# Editing a nanobody against the anti-sigma F factor antagonist

The target is the anti-sigma F factor antagonist: MVNYSLEHKNLYIEFMCSELDHHVANEIREEIDNLLSVNQVKNVVFNFENINFMDSSGIGVIIGRYKKISNEGGRVSVINISSRVKKIFDLSGLNKIIGIYDTYEEALSSL

The binder starts as this nanobody (VHH): QVQLQESGGGLVQPGGSLRLSCAASGTLFDIYALGWYRQAPGKERELVASIVGSDVTDYAESVEGRFTISRDNVKNTLYLQMNSLKPEDTAMYYCRDFDDGSWGQGTQVTVSS

Predicted complex (target, then binder):
């Protein structure tokens, strides 16, 4: 459900689904949590390139991982977010706690 | 993880009101995204209402204007105020923690004349 890479405790995650919703949320949550449990991860960057919709279940996946990372002093960022999904992000209040950037390089510079 | 327990269901006449509660057990309640689902006999569970943070809410079209989701973080409780109830609202109602995906056990709401 996700592609990932890990470099210097920065976990890059690309969602391979088009909708981050209740159909996929449980599996994606489990995949990411497993990656966090078996690796030393400080920061997470989510690539939303493929995501064109997100519901409350999807928001929960993002927030749940934000809490885990933030508790250990790390940061969570999002890149490649569409204007439609950014509207969902902003209405849900996620923009107050998660950095939104245009590129991976910009997200890394903010870490 | 967090255990969820619904209450407040029951039998009510059409046009009546009920307030459902969902209590979280055991630990500090810091769940960011929460929701209420319902499942009528022979149907799939459907999202009824959701709340993100303190006040970002969304509702199913069928309940908008009649139901209100809210939360009290001091009491670790999620609420669903259901007004102007209709027979079509008859279902088992579940709360859900979207952060970790946990479900409550459900509380039955029956609306009949």
């Amino acid at each position: 459900m996700v592609n990932y890479s890990l470099e210097h405790k920065n976990l890059y995650i690309e969602f391979m689904c088009s909708e981050l919703d209740h159909h996929v949320a449980n599996e994606i949550r489990e995949e990411i949590d497993n990656l966090l449990s078996v690796n030393q991860v400080k920061n997470v960057v989510f690539n939303f390139e493929n995501i064109n919709f997100m519901d409350s279940s999807g928001i929960g996946v993002i927030i749940g991982r934000y809490k885990k990372i933030s508790n250990e002093g790390g940061r969570v960022s999002v890149i490649n977010i569409s204007s439609r999904v950014k509207k969902i992000f902003d209405l849900s209040g996620l923009n107050k706690i998660i950095g939104i950037y245009d590129t991976y390089e910009e997200a890394l510079s903010s870490l | 993880q967090v255990q969820l327990q619904e209450s407040g269901g029951g039998l009510v006449q059409p046009g009546g009101s009920l307030r459902l509660s969902c209590a979280a057990s055991g630990t500090l309640f810091d769940i960011y995204a929460l929701g209420w689902y319902r499942q009528a006999p022979g149907k799939e569970r459907e999202l009824v209402a959701s709340i993100v943070g303190s006040d970002v809410t969304d509702y199913a079209e069928s309940v908008e204007g009649r139901f209100t989701i809210s939360r009290d973080n001091v009491k670790n409780t999620l609420y669903l105020q259901m007004n102007s109830l209709k027979p079509e609202d008859t279902a088992m109602y579940y709360c859900r923690d979207f952060d970790d995906g946990s479900w409550g056990q459900g509380t039955q709401v029956t609306v009949s004349s």

Residues are numbered sequentially along each chain, not by an antibody scheme. All structures and binding outcomes here are computer predictions, not measurements.

The site is mostly helical. On the target, S56, S57, G60 and G64 offer a surface of small residues, while I59, I63, L91, L94 and I97 supply hydrophobic side chains near S92. The target's R29, R65, K67 and K68 add positive charge, and its H22, N26 and D55 provide other polar groups.

In the starting binder, CDR1 meets target K67 through D30, and target I63 and S92 through Y32. In CDR2, S50 hydrogen-bonds to target S56, while V52 and V56 together cover target I59, L91 and S92. CDR3 contributes R96, F98 and D99.

## A33P

Binder A33, in CDR1, only grazes target S56 and G60. With proline there, the variant comes out behind the starting design in the prediction. It has no reliable placement on the target, so any reason is a guess, but proline's ring may distort the backbone.

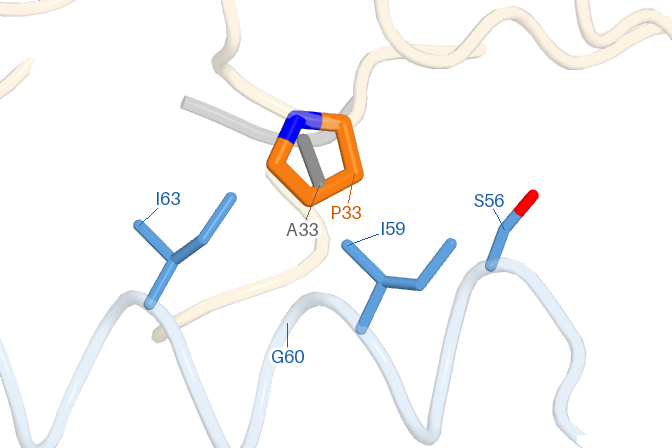
A33P beside target S56, I59, G60 and I63, with the old side chain in gray, the new one in orange and target residues in blue. These views use one predicted model apiece and draw its polar contacts as dashes; the text counts only contacts that most of the models share.

## D99Y

In CDR3, binder D99 forms a salt bridge with target K67 and a backbone hydrogen bond to target R29. Tyrosine puts the variant behind, with its bound position uncertain. Losing the negative charge that pairs with the lysine is a plausible cause.

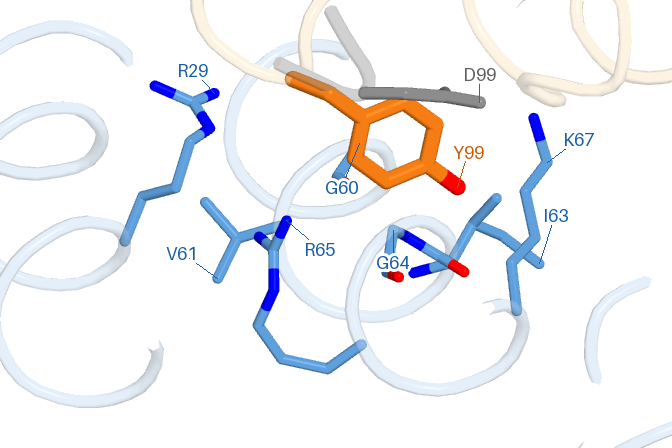
D99Y laid onto the earlier design's pose, near target R29, I63, R65 and K67.

## D99G

This edit removes the side chain that bridges to target K67 altogether. The prediction again favors the starting design, and no dependable complex emerges. Since a large and a tiny replacement both lose ground, the missing charge is a likelier explanation than size.

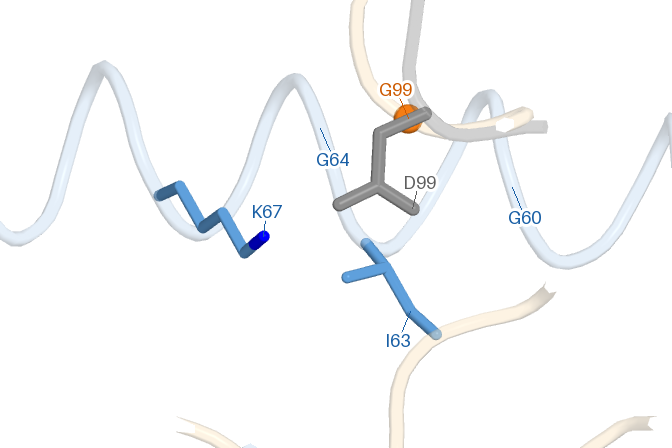
D99G with target G60, I63, G64 and K67.

## D99P + G101Y

Proline replaces the same salt-bridging aspartate, and tyrosine replaces binder G101, which brushes target N26 and R29. The pair comes out behind and cannot be placed with confidence. Lost charge, a stiffer loop and added bulk could each contribute.

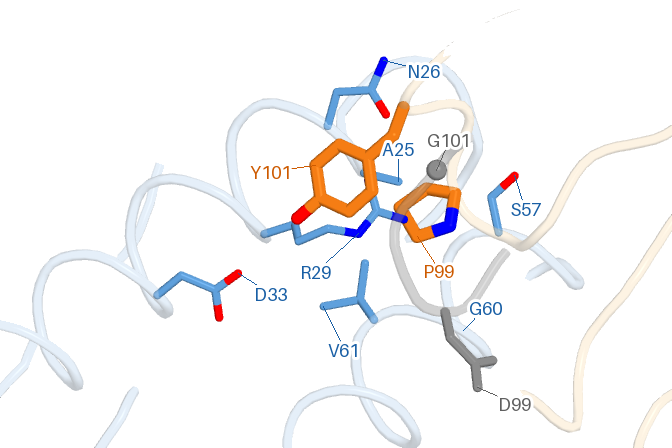
D99P + G101Y laid onto the earlier design's pose, near target N26, R29, G60 and V61.

## I31D

Binder I31, in CDR1, makes only glancing contact with target K67. Aspartate here trails the starting design. An acid near a lysine might seem a natural match, but the modelled complex is too uncertain to show whether they pair or why the edit costs.

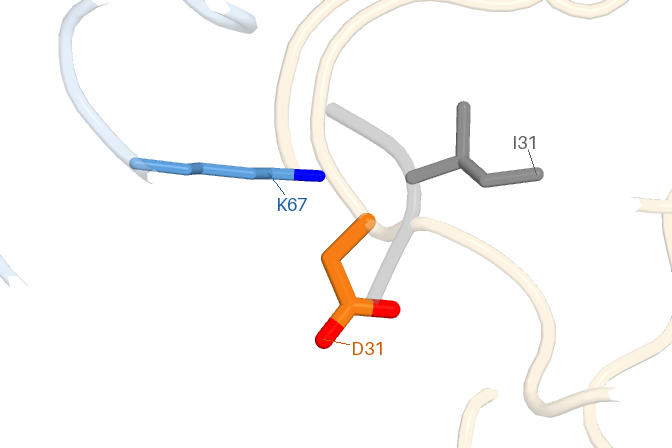
I31D laid onto the earlier design's pose, next to target K67.

## F98E

Binder F98, in CDR3, rests against target S56 and S57 and makes a backbone hydrogen bond to target R29. Glutamate comes out far ahead in the prediction, and this variant becomes the best design so far.

E98 keeps those contacts and adds a hydrogen bond to target S57. The binder's framework residue Y37 now also bonds to that serine and leans on target H22, while binder S50 loses its bond to target S56. The likely lesson is that this polar patch suits a side chain that accepts hydrogen bonds from hydroxyls, as a carboxylate readily does.

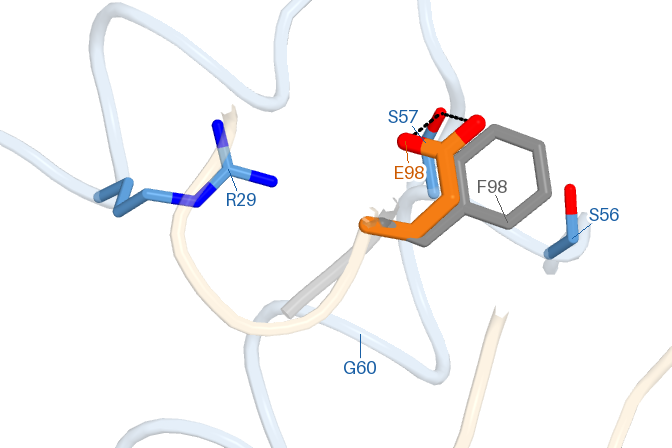
F98E among target R29, S56, S57 and G60.

## R96N

With F98E carried forward, this edit replaces binder R96, which hydrogen-bonds to target N26 but sits near the similarly charged target R29. The result is about level, and the edit is not kept.

N96 makes no lasting target contact, while binder E98 gains a salt bridge to target R29 and a hydrogen bond to target S56. Those gains and the relief of repulsion may offset the lost bond.

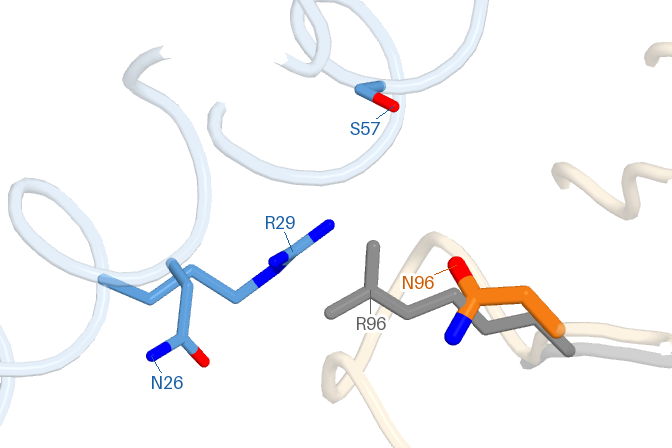
R96N with target N26, R29 and S57.

## D99S

In the best design so far, binder D99 lies against target I63, bridges to K67 and makes a backbone hydrogen bond to R65. Serine falls behind.

Of those contacts, only the backbone bond survives. Binder D30 also loses its bond to target K67, and binder Y32 loses its packing against target I59 and I63. The aspartate may therefore help seat CDR1 as well as its own loop.

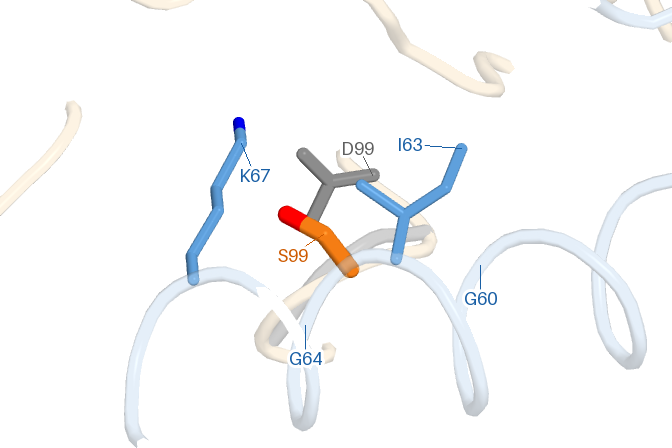
D99S beside target G60, I63, G64 and K67.

## Y32D

The ring of binder Y32 sits against target I59 and I63, and the residue hydrogen-bonds to the backbone of target S92. Aspartate leaves the prediction essentially unchanged, so tyrosine stays.

D32 still touches target I63 and forms a salt bridge with target K67. A charge pair apparently makes up for the lost packing and hydrogen bond.

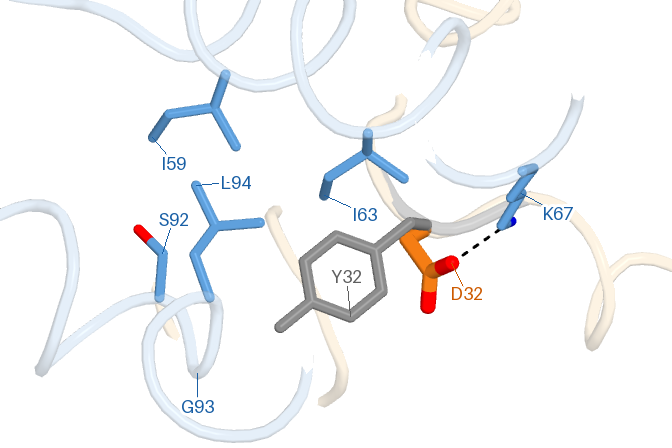
Y32D near target I59, I63, K67 and S92.

## S50D + R96S

Binder S50 now only skims target S56, and binder R96 bonds to target N26 close to R29. Changed together, they give a variant that comes out behind.

D50 touches and hydrogen-bonds to target S56, but brings its charge near target D55. S96 has no stable contact, and binder E98 no longer packs against target S56. Because removing the arginine is neutral in R96N, repulsion between the acids is a reasonable suspect, though neither edit is tested alone.

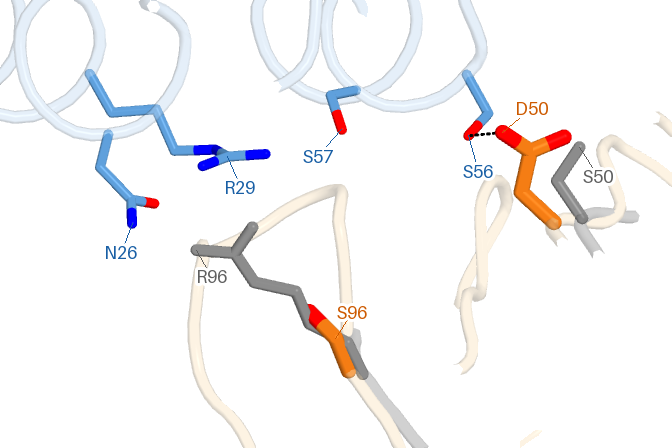
S50D + R96S with target N26, R29, S56 and S57.

## D99Q

A longer, neutral amide replaces binder D99, the partner of target I63, R65 and K67. The best design so far stays ahead of this variant.

Q99 makes backbone hydrogen bonds to target R29 and R65 and lies along G60, I63 and G64. However, the salt bridge is gone, and binder Y32 loses its packing with target I59. Extra surface contact does not seem to replace the charge.

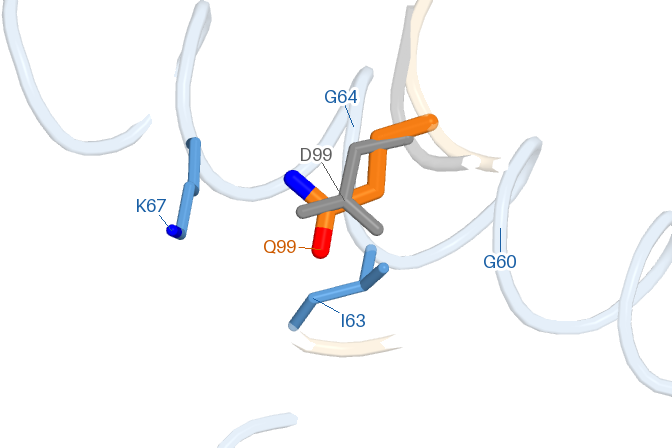
D99Q against target G60, I63, G64 and K67.

## L34M

Binder L34, in CDR1, has no persistent contact with the target. Methionine roughly ties in the prediction and is not adopted. It stays out of the interface too, as might be expected of a conservative hydrophobic swap.

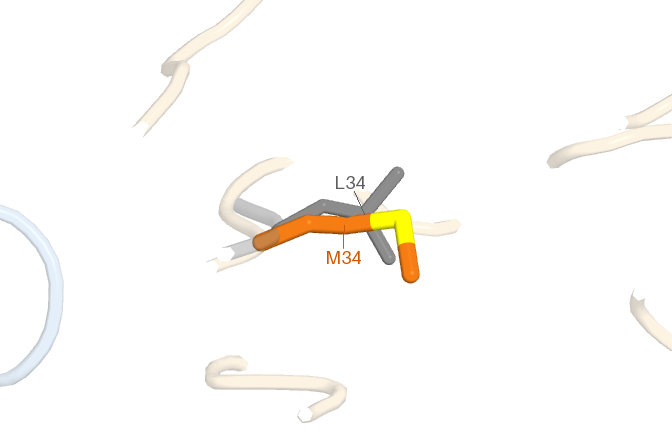
L34M, with no target residue close enough to draw.

## R96Y + G101E

Tyrosine replaces binder R96, the hydrogen-bond partner of target N26, and glutamate replaces binder G101, which lightly touches target R29. This combination lands behind.

Y96 hydrogen-bonds to target R29, E101 bridges to target R29 and R65, and binder E98 also gains a bridge to R29. Against that, E101 sits near the acidic target D33, and binder Y32, Y37 and D99 lose contacts with target I59, H22 and R65, respectively. The new salt bridges may come at the expense of the wider fit.

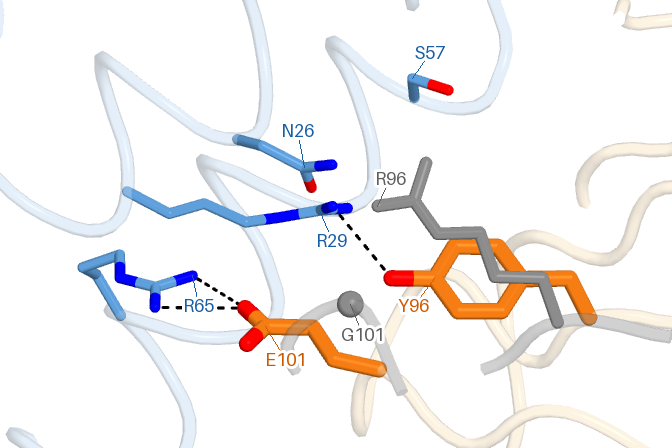
R96Y + G101E with target N26, R29, S57 and R65.

## G101L

Here binder G101, with its faint contact to target R29, is changed alone. Leucine comes out far behind in the prediction.

It packs against target A25, N26 and R29, and binder E98 gains a bond to target S56. However, binder E98 and D99 lose their backbone hydrogen bonds to target R29 and R65. A bulky side chain probably shifts CDR3, which would also fit both double variants that replace this glycine.

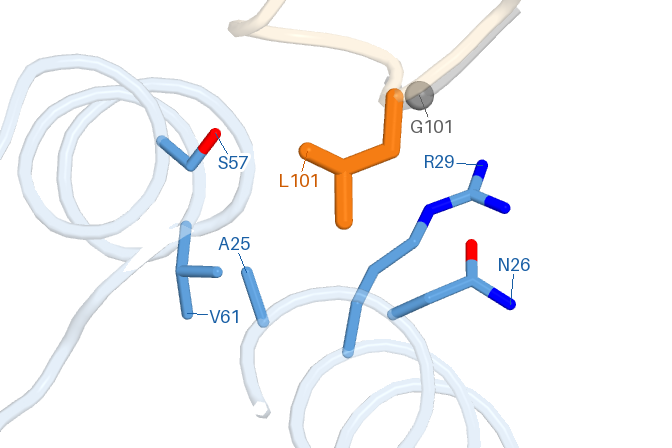
G101L beside target A25, N26, R29, S57 and V61.

## Y32F + D100E

The first edit removes the hydroxyl from binder Y32, which contacts target I59 and I63 and bonds to the S92 backbone. The second lengthens binder D100, at the fringe of target R29 and R65. The variant comes out ahead, and both edits join F98E in the best design so far.

F32 gives up the hydrogen bond but nestles among target I59, I63, S92 and L94. E100 only grazes target R29, R65 and K68. The contacts suggest that a nonpolar ring suits this largely hydrophobic patch, but the gain cannot be assigned to either edit alone.

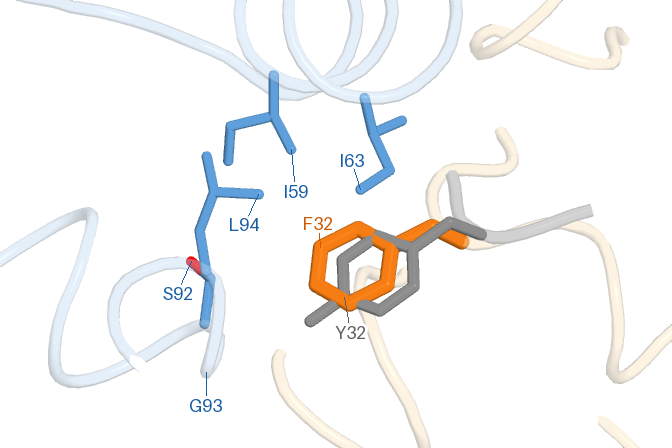
Y32F among target I59, I63, S92, G93 and L94.

## A33G + E98D

Both edits shorten a side chain. Binder A33 now rests on target S56, while binder E98 contacts target S56 and S57 and hydrogen-bonds to S57 and, through its backbone, R29. The prediction puts this pair far behind.

G33 loses contact with the target. D98 keeps the packing and backbone bond but hydrogen-bonds to target S56 instead of S57, and binder S50 also bonds to S56. The shorter acid's reach, the missing methyl group or a looser backbone could be responsible.

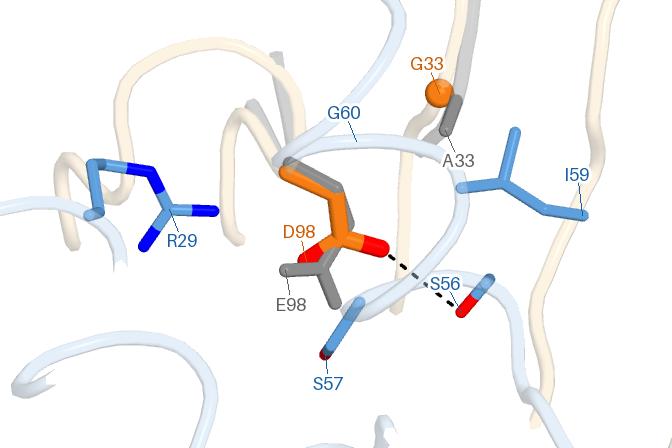
A33G + E98D with target R29, S56, S57, I59 and G60.

## F29A

Binder F29, in CDR1, makes no sustained contact with the target. Trimming it to alanine moves the variant ahead, and the edit is carried forward.

A29 does not engage the target either, but binder F32 now reaches target I97. The effect is presumably indirect, perhaps because CDR1 settles differently without the bulky ring.

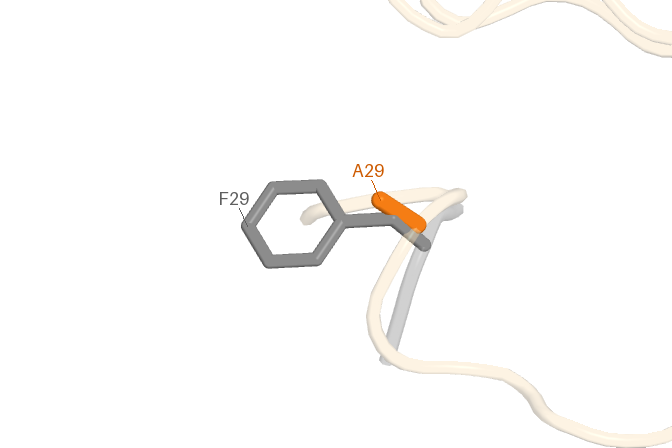
F29A, with no target residue near enough to show.

## E98F

This edit restores the original phenylalanine in place of binder E98, which sits on target S56 and S57 and hydrogen-bonds to S57 and R29. The variant drops far behind and has no trustworthy bound pose. Even with the other retained edits present, the predicted interface appears to depend on this glutamate.

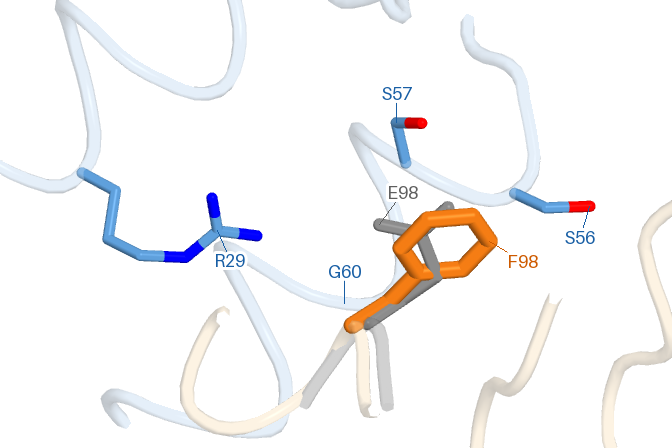
E98F near target R29, S56, S57 and G60.

## The resulting design: F29A + Y32F + F98E + D100E

The best design overall comes out far ahead of the start in the prediction, with a confidently modelled interface: QVQLQESGGGLVQPGGSLRLSCAASGTLADIFALGWYRQAPGKERELVASIVGSDVTDYAESVEGRFTISRDNVKNTLYLQMNSLKPEDTAMYYCRDEDEGSWGQGTQVTVSS

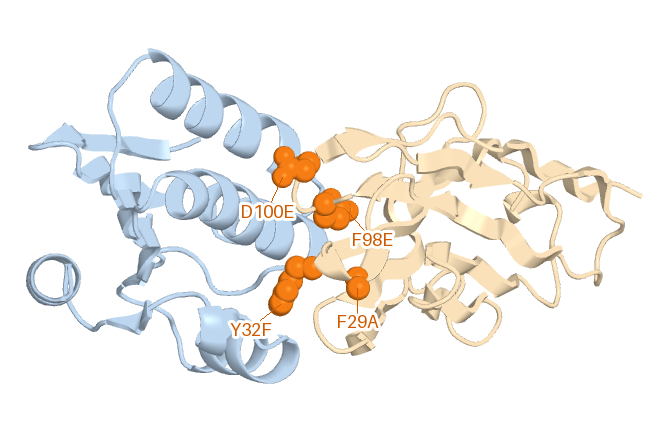
The whole final complex, with the target in pale blue, the binder in pale orange and the side chains that differ from the start as orange spheres.

## What this target wants from a binder

The predictions favor precisely placed acids in CDR3. Glutamate at binder position 98 has the strongest support: it hydrogen-bonds to target S57, and exchanging it with phenylalanine has a large effect in both directions. At binder position 99 they favor aspartate, paired with target K67, over every replacement tried.

They also favor a design with binder F32 against target I59, I63, L94 and I97, although that edit is only tested together with D100E. Alanine is preferred to phenylalanine at nearby binder position 29. Binder Y37 and L47 cover target H22, V52 meets target S56, I59 and S92, and the D30 backbone bonds to target K67, but none of these is varied. Binder R96 bonds to target N26, yet asparagine does about as well.

The predictions argue against bulk at binder G101, proline at position 33, and shortening positions 33 and 98 together. Nor do they reward negative charge everywhere on this basic site: the variants carrying I31D, S50D or G101E all come out behind, and the last two place an acid near target D55 or D33.